Reading a nanobody interface with a bacterial DUF4258 protein

Our starting design is a nanobody that sits against the strands, a helix and a loop of a bacterial DUF4258 domain-containing protein. Every structure and every effect on binding here comes from computation, not measurement.

The target, possibly one domain of the full protein: MQYFFSEHVFRRMAERSFSPNTIKEVIQNGKTIKEYPDDTPYPSRLILGYDGNRPIHVVSAYDQDDDMEYIITVYEPDTQLWTSDFTKRRN

The starting nanobody: EVQLLESGGGEVQPGGSLRLSCAASGFTVSDYTMSWYRQAPGKQREWVSIIFESGSIFYAESVKGRFTISRDNAKNTLYLQMSSLRAEDTAVYYCARHDYSGYYRPRGLRTYWGQGTLVTVKP

Structure prediction before any mutation:
């Protein structure tokens, strides 16, 4: 699998907020918690993973023709906005 | 038609230097996000360096400080200047154009690849 990081994600990595290896581990071993089927040209998904105890959300889209994962955004989920397991938005 | 033609690969001693070129046709290099990837024997293709339409440049940690990406709009060519080469830099190097700009993904997610050029760093 090949990876493309958006300019936003590169800026976050340059700030040392996230490492490329951590993001790749989330893509490979994380839990898909939401899908965005209306995203074009490829449906995207929200994936939960961890760096140690640190929760990480990754939004990505997969191009099966080139075996390319496009990493659109990455962030640490806010505990005020997400349930304690980080899989659902709070109300 | 989009074409990407890499050149400049070859054999080099450890600590040596090479400059890779990617001659583009069918588009202007400065209008697109352009990158270098590499694939070592038995490994998956991995990202090396990228230059965005904005001019922002990023490098994989393993090559930072040793490799320099650049473009020459007059020659419509992307370059990778490689220095302080190591055995682990041995790979086929690919030029790529990405149809992905700025913060928006909905205008297409497509990568166009060159044929690759082999770089061999002798043990």

Numbering runs sequentially along each chain, without an antibody scheme. The binder's CDR2 meets the target helix bearing E7, F10 and R11. Its CDR3 reaches from target F4 across M68 and Y70 to the loop around D39. The framework joins in: binder Y37, Q44 and R45 hydrogen-bond to the start of the target chain, and binder W47 rests on target F10. Each round is compared with the parent sequence, the best design up to that point.

Q: We begin with F52H in CDR2 and Y100W in CDR3. Binder F52 lies against target S6, E7 and F10, and binder Y100 against target F4 and S6. Might this variant be expected to bind more poorly?

A: Yes, far poorer binding is expected, and no reliable placement on the target emerges. Histidine may be too polar or tryptophan too bulky, but we cannot separate their effects. The starting design remains the parent.

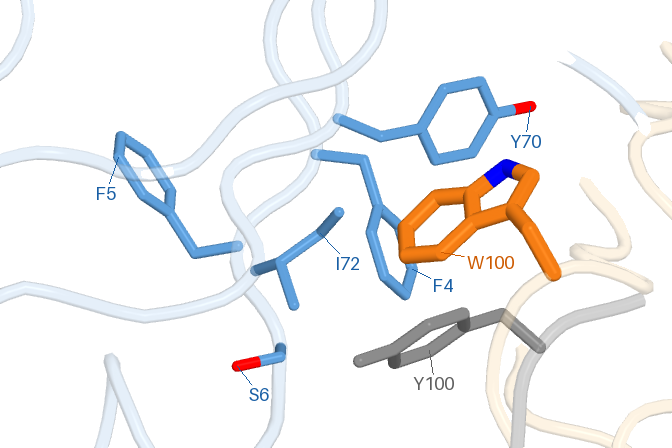
Y100W laid onto the parent's pose near target F4, S6 and I72, with the old side chain gray, the new one orange and target residues blue. Each close-up shows one of several predicted models, with close polar atoms joined by dashes; only those that persist from model to model count as bonds in the text.

Q: Binder H98, in CDR3, rests against target F4. What is the expected affinity change for H98V?

A: A large decrease, with the binding geometry left uncertain. Valine is greasy, but short and branched, so it probably cannot meet the phenyl ring as a flat histidine does.

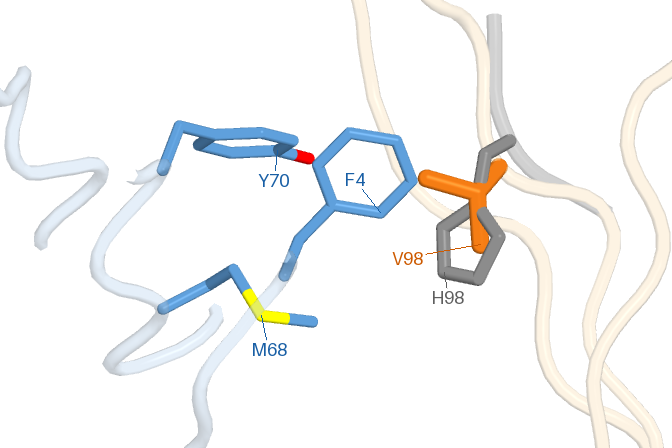
H98V laid onto the parent's pose, with target F4, M68 and Y70.

Q: Now H98W changes that same neighbour of target F4, while R105L replaces a CDR3 arginine that forms a salt bridge with target D39. What is the predicted consequence for binding?

A: Decline, and a steep one. The variant has no dependable pose. Leucine cannot pair with aspartate's charge, and tryptophan may crowd F4; either could be responsible.

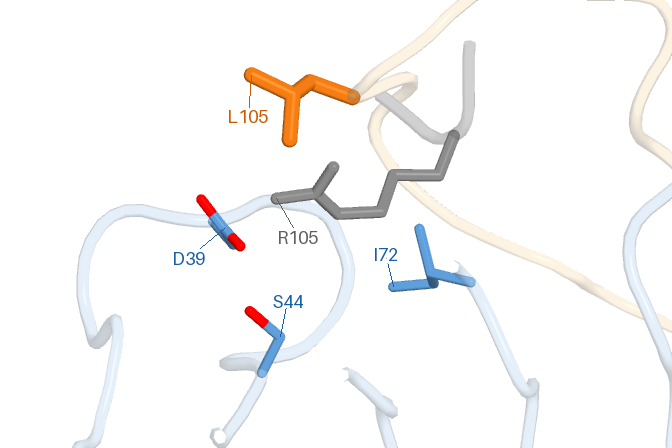
R105L laid onto the parent's pose, with target D39, S44 and I72.

Q: Return to binder Y100, which touches target F4 and S6. After Y100H alone, how well does this binder bind?

A: Less well than before, by prediction, and its position on the target is unsure. A smaller, more polar ring is probably a poorer partner for the nonpolar F4.

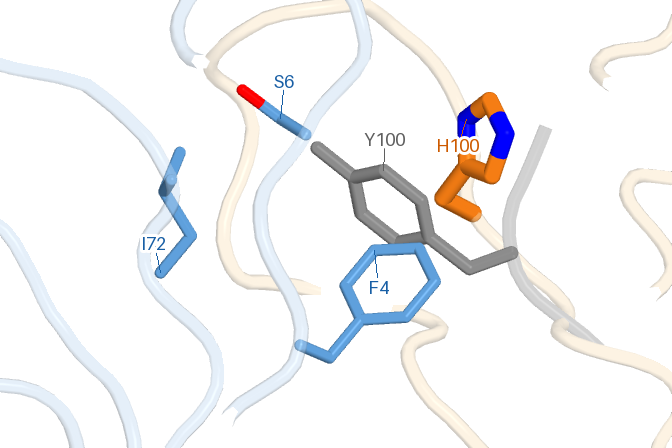
Y100H beside target F4, S6 and I72.

Q: Binder F52 covers target S6, E7 and F10, where the helix begins. Might F52N be expected to weaken binding?

A: Yes, much weaker binding is expected, and no convincing complex forms in the model. Asparagine's small amide presumably cannot replace the broad ring lying against the helix.

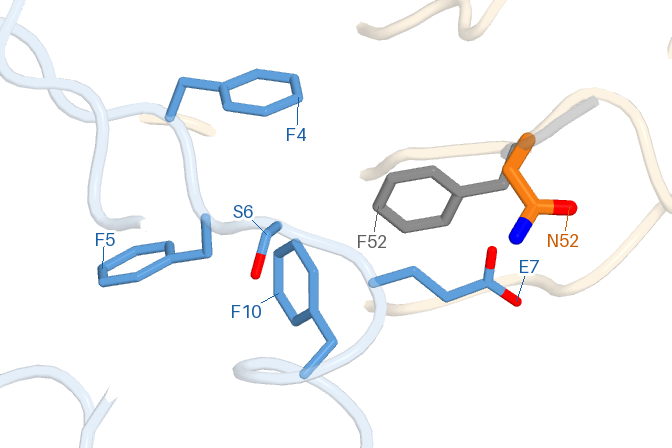
F52N laid onto the parent's pose, with target S6, E7 and F10.

Q: In CDR3, binder P106 only grazes target T40, and binder R110 only grazes target Y70. What affinity change do we expect from P106Y with R110K?

A: An increase. Y106 finds no lasting partner and K110 just brushes target Y42 and Y70, while binder Y104 gains a hydrogen bond to target D39. Removing proline may let the loop settle differently, though neither substitution can take the credit alone. Both enter the parent sequence.

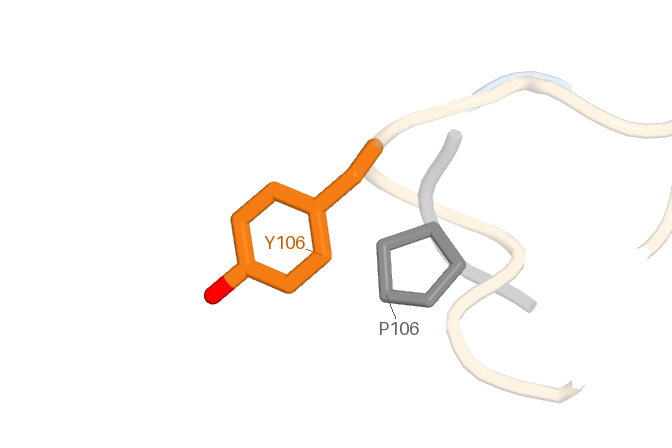
P106Y, with the earlier binder laid onto the new pose and no target residue near enough to draw.

Q: Y100F removes the hydroxyl from the binder ring beside target F4 and S6. What verdict describes the predicted effect on binding?

A: None, or close to it. F100 keeps those contacts, which suggests that the six-membered ring matters here and the hydroxyl adds little. The parent keeps Y100.

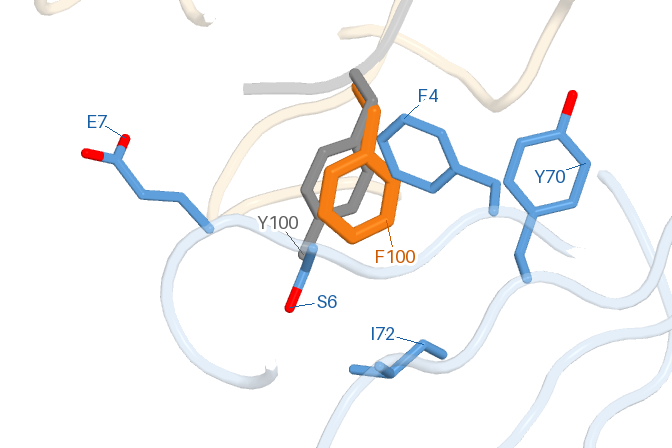
Y100F among target F4, S6, Y70 and I72.

Q: F52P replaces the binder ring on target S6, E7 and F10, and Y100L the one on target F4 and S6. After both, how well should the nanobody bind?

A: Far less well, the prediction says, with no trustworthy pose. Neither replacement offers an aromatic face, and proline may also distort the CDR2 backbone. Their shares of the loss are unknown.

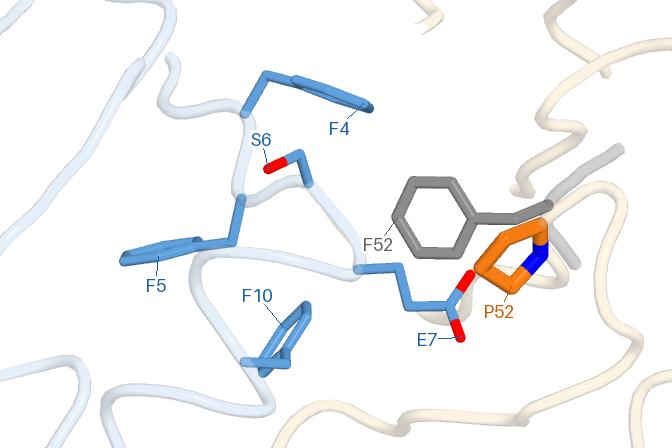
F52P near target S6, E7 and F10.

Q: Binder S56, in CDR2, hydrogen-bonds to target E7 and R11, while binder Y100 leans on target F4 and S6. Might S56Y with Y100M bind more poorly?

A: Yes, poorer binding is expected. Y56 lies against R11 without the serine's hydrogen bonds, and M100 keeps F4 but lets go of S6. Binder Y106 now reaches target I72, while binder Y104 loses its bond to target D39. The new packing apparently fails to repay what the pair gives up.

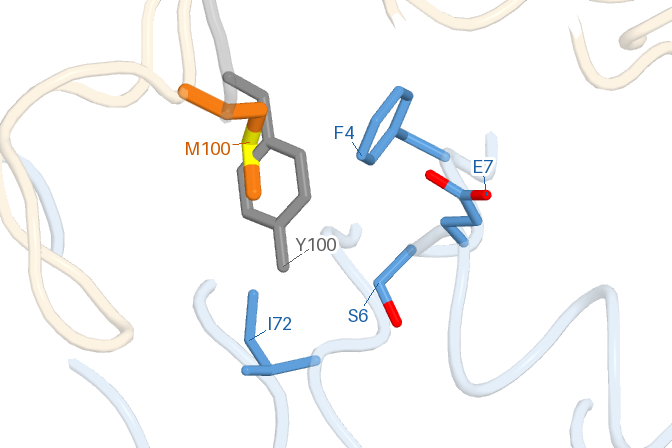
Y100M with target F4, S6, E7 and I72.

Q: Binder G108, in CDR3, makes only glancing contact with target P41. What is the expected affinity change for G108K?

A: An increase. The lysine itself holds nothing steadily, but binder R105 and R107 gain backbone-to-backbone hydrogen bonds with target T40, and R107 settles against target I72. Binder Y104's bond to target D39 goes. Replacing a flexible glycine may favor a loop shape that pairs with the target's backbone. K108 joins the parent sequence.

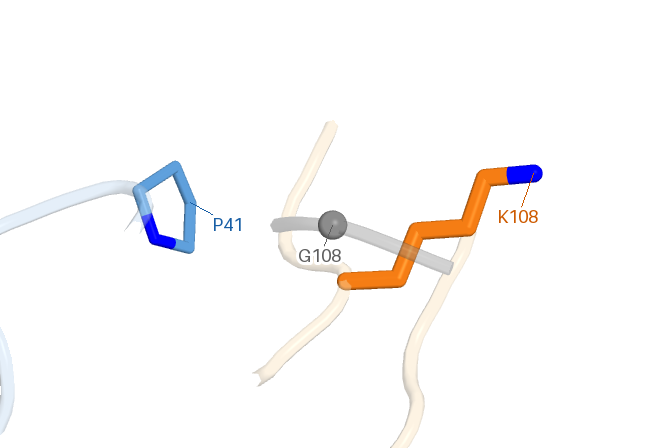
G108K next to target P41.

Q: Binder I50, in CDR2, sits against target F4 and F10. What does the model predict for binding after I50W?

A: Decline. W50 retains those neighbours and adds target F5, and binder W47 reaches target P20. Binder L109 gains a backbone hydrogen bond to target Y42 but leaves target I72. The added contacts do not explain a loss; perhaps the bulky indole shifts an already snug fit.

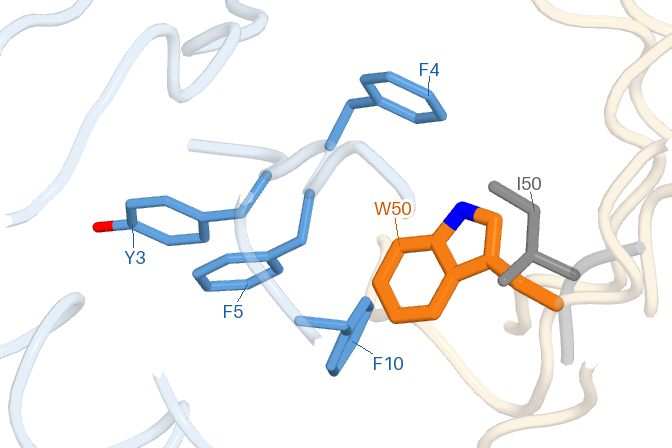
I50W amid target Y3, F4, F5 and F10.

Q: Binder F58, also in CDR2, presses on target F10. After F58L, how well does this binder bind?

A: Much less well in the prediction, which cannot place it with confidence. Leucine is still hydrophobic, so F10 seems to need the reach or flat shape of a ring here.

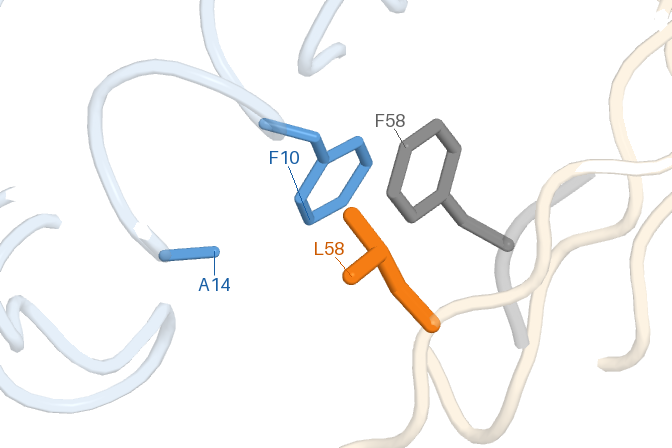
F58L with target F10 and A14.

Q: Binder R107, in CDR3, forms a salt bridge with target D39, pairs with the backbone of T40 and lies against I72. Might R107K be expected to bind more poorly?

A: Yes, weaker binding is expected. K107 gives up those contacts and merely skims target P41. Binder R105 loses its backbone bond to T40, and binder L109 trades I72 for a backbone hydrogen bond to target Y42. The charge is unchanged, so arginine's longer, broader side chain may seat the loop more reliably.

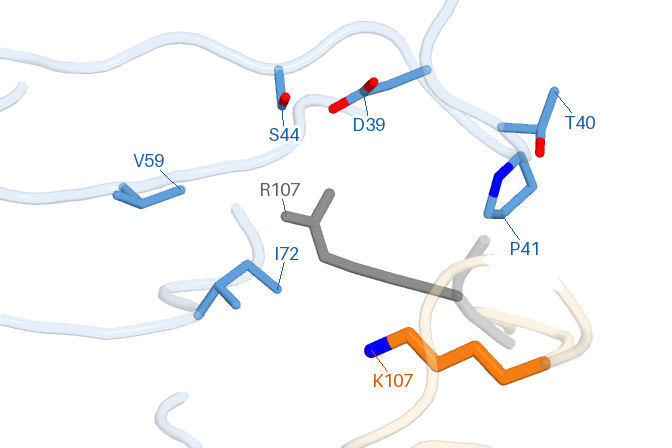
R107K near target D39, T40, P41 and I72.

Q: Next, F52N alters the binder's contact with target S6, E7 and F10, and Y100L its contact with target F4, S6 and, in this parent, I72. What affinity change is expected?

A: A large decrease, without a settled pose. F52N alone has a similar effect in the starting design, so we learn little about the leucine itself.

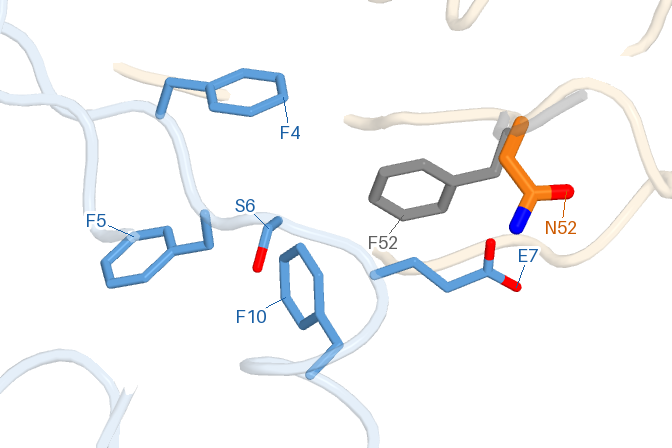
F52N overlaid on the parent's pose, beside target S6, E7 and F10.

Q: Binder S54, in CDR2, hydrogen-bonds to target E7. Which word sums up the modelled binding consequence of S54M?

A: Decline, a large one. M54 has no persistent contact, and binder Y100 and L109 both lose touch with target I72. Methionine has no hydroxyl to offer glutamate, and that small polar link may help align the wider interface.

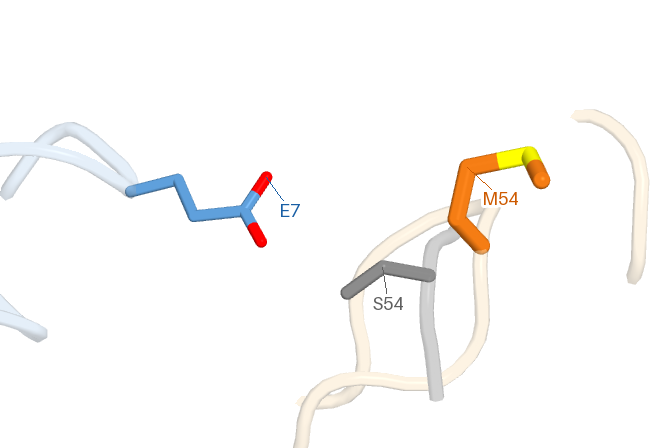
S54M beside target E7.

Q: F52Y adds a hydroxyl to the binder ring covering target S6, E7 and F10. After this substitution, how well does the nanobody bind?

A: About as well as before, by prediction. Y52 preserves the packing and hydrogen-bonds to the backbone of target F5 and S6. Binder L109 exchanges target I72 for a backbone bond to target Y42. The hydroxyl's bonds may only repay the cost of taking it out of water. The parent keeps F52.

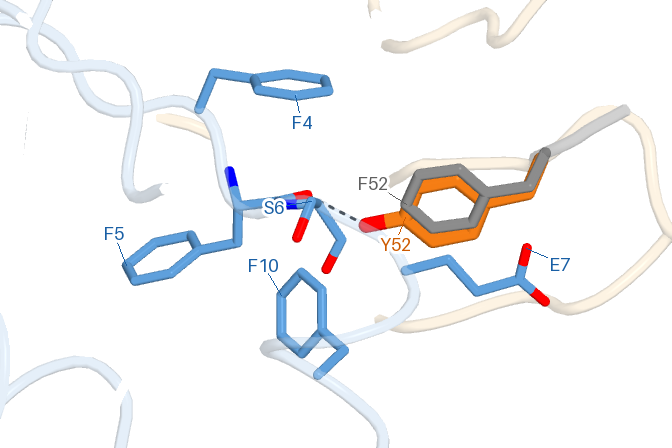
F52Y with target F5, S6, E7 and F10.

Q: In the present parent, Y104 of CDR3 has no stable contact with the target. Might Y104S be expected to bind more poorly?

A: No; it is predicted to bind better. S104 has no steady partner either, but binder Y106 now rests on target T40 and binder Q44 on target M1, while binder L109 leaves target I72. The contacts give no clear cause, though shedding an unused ring may ease the loop's fit. S104 is carried forward.

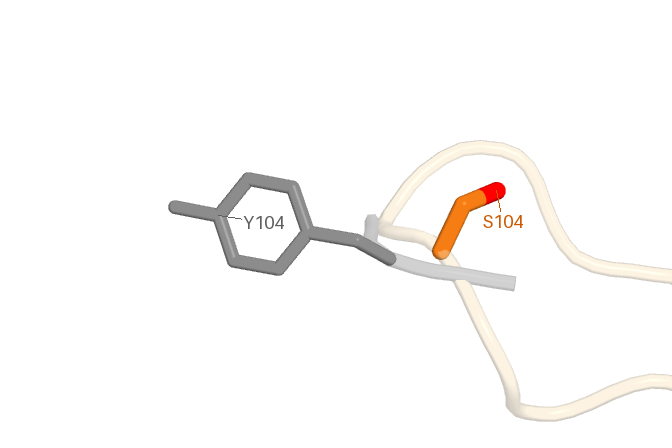
Y104S, with no target residue close enough to be drawn.

Q: Binder S56 hydrogen-bonds to target E7 and R11, and binder R107 engages target D39, T40 and I72. What is the expected affinity change for S56L with R107K?

A: A large decrease. L56 touches E7 and R11 without hydrogen bonding. This time K107 keeps the arginine's contacts, but binder R105 loses its salt bridge to D39, and binder Y106 and W113 lose their packing against target T40 and D66, respectively. A greasy residue beside charged ones and a disturbed CDR3 may both contribute.

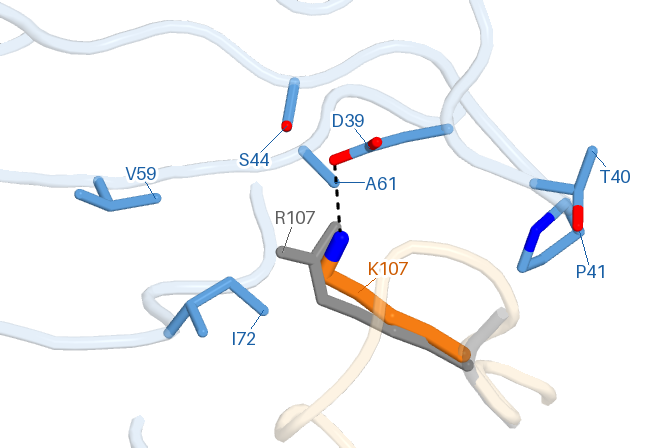
R107K among target D39, T40, P41 and I72.

Q: Binder R105 lies along target Y36 and D39, forms a salt bridge with D39 and pairs with the backbone of T40. What is the predicted binding consequence of R105Y?

A: Decline, and a sharp one. Y105 keeps no regular contact, and binder Y106 slips off T40, although binder T33 gains target F4. A neutral ring probably cannot hold the loop against the acidic D39 as arginine does.

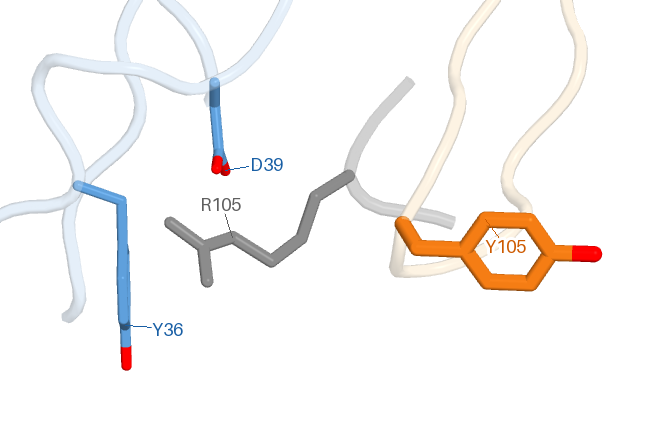
R105Y with target Y36 and D39.

The best design overall carries Y104S, P106Y, G108K and R110K. It is predicted to bind far better than the start, and its interface is modelled with confidence.

Its sequence: EVQLLESGGGEVQPGGSLRLSCAASGFTVSDYTMSWYRQAPGKQREWVSIIFESGSIFYAESVKGRFTISRDNAKNTLYLQMSSLRAEDTAVYYCARHDYSGYSRYRKLKTYWGQGTLVTVKP

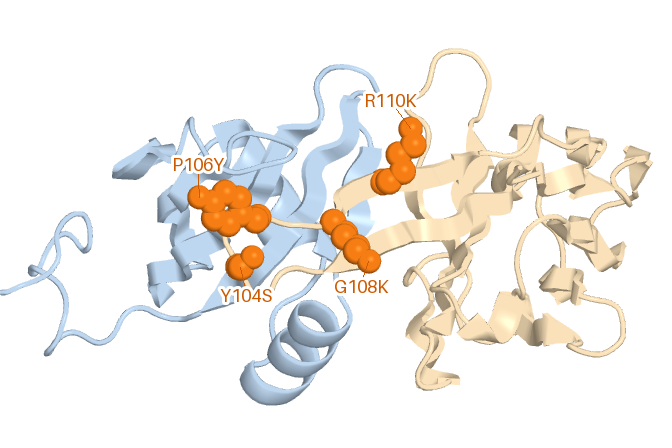
The final complex, with the target pale blue, the binder pale orange and the side chains that differ from the start as orange spheres.

So what does this target want from a binder? Around target F4 and F10, the predictions favor closely fitted rings: phenylalanine or tyrosine at binder positions 52 and 100, phenylalanine at 58 and histidine at 98, with isoleucine preferred to tryptophan at 50. Beside target E7 and R11, they favor small hydrogen-bonding serines at binder positions 54 and 56. At the target's D39 and T40, they favor arginines at binder positions 105 and 107, combining salt bridges with backbone pairing. Binder L109, T111 and the framework residues complete the interface, though no round tests them.

The predictions argue against trading those rings for smaller side chains, putting bulky nonpolar groups in place of the serines, or replacing the arginines, even with lysine at 107. The predicted gains all come from CDR3 positions that scarcely touch the target, where a substitution may help its neighbours sit better.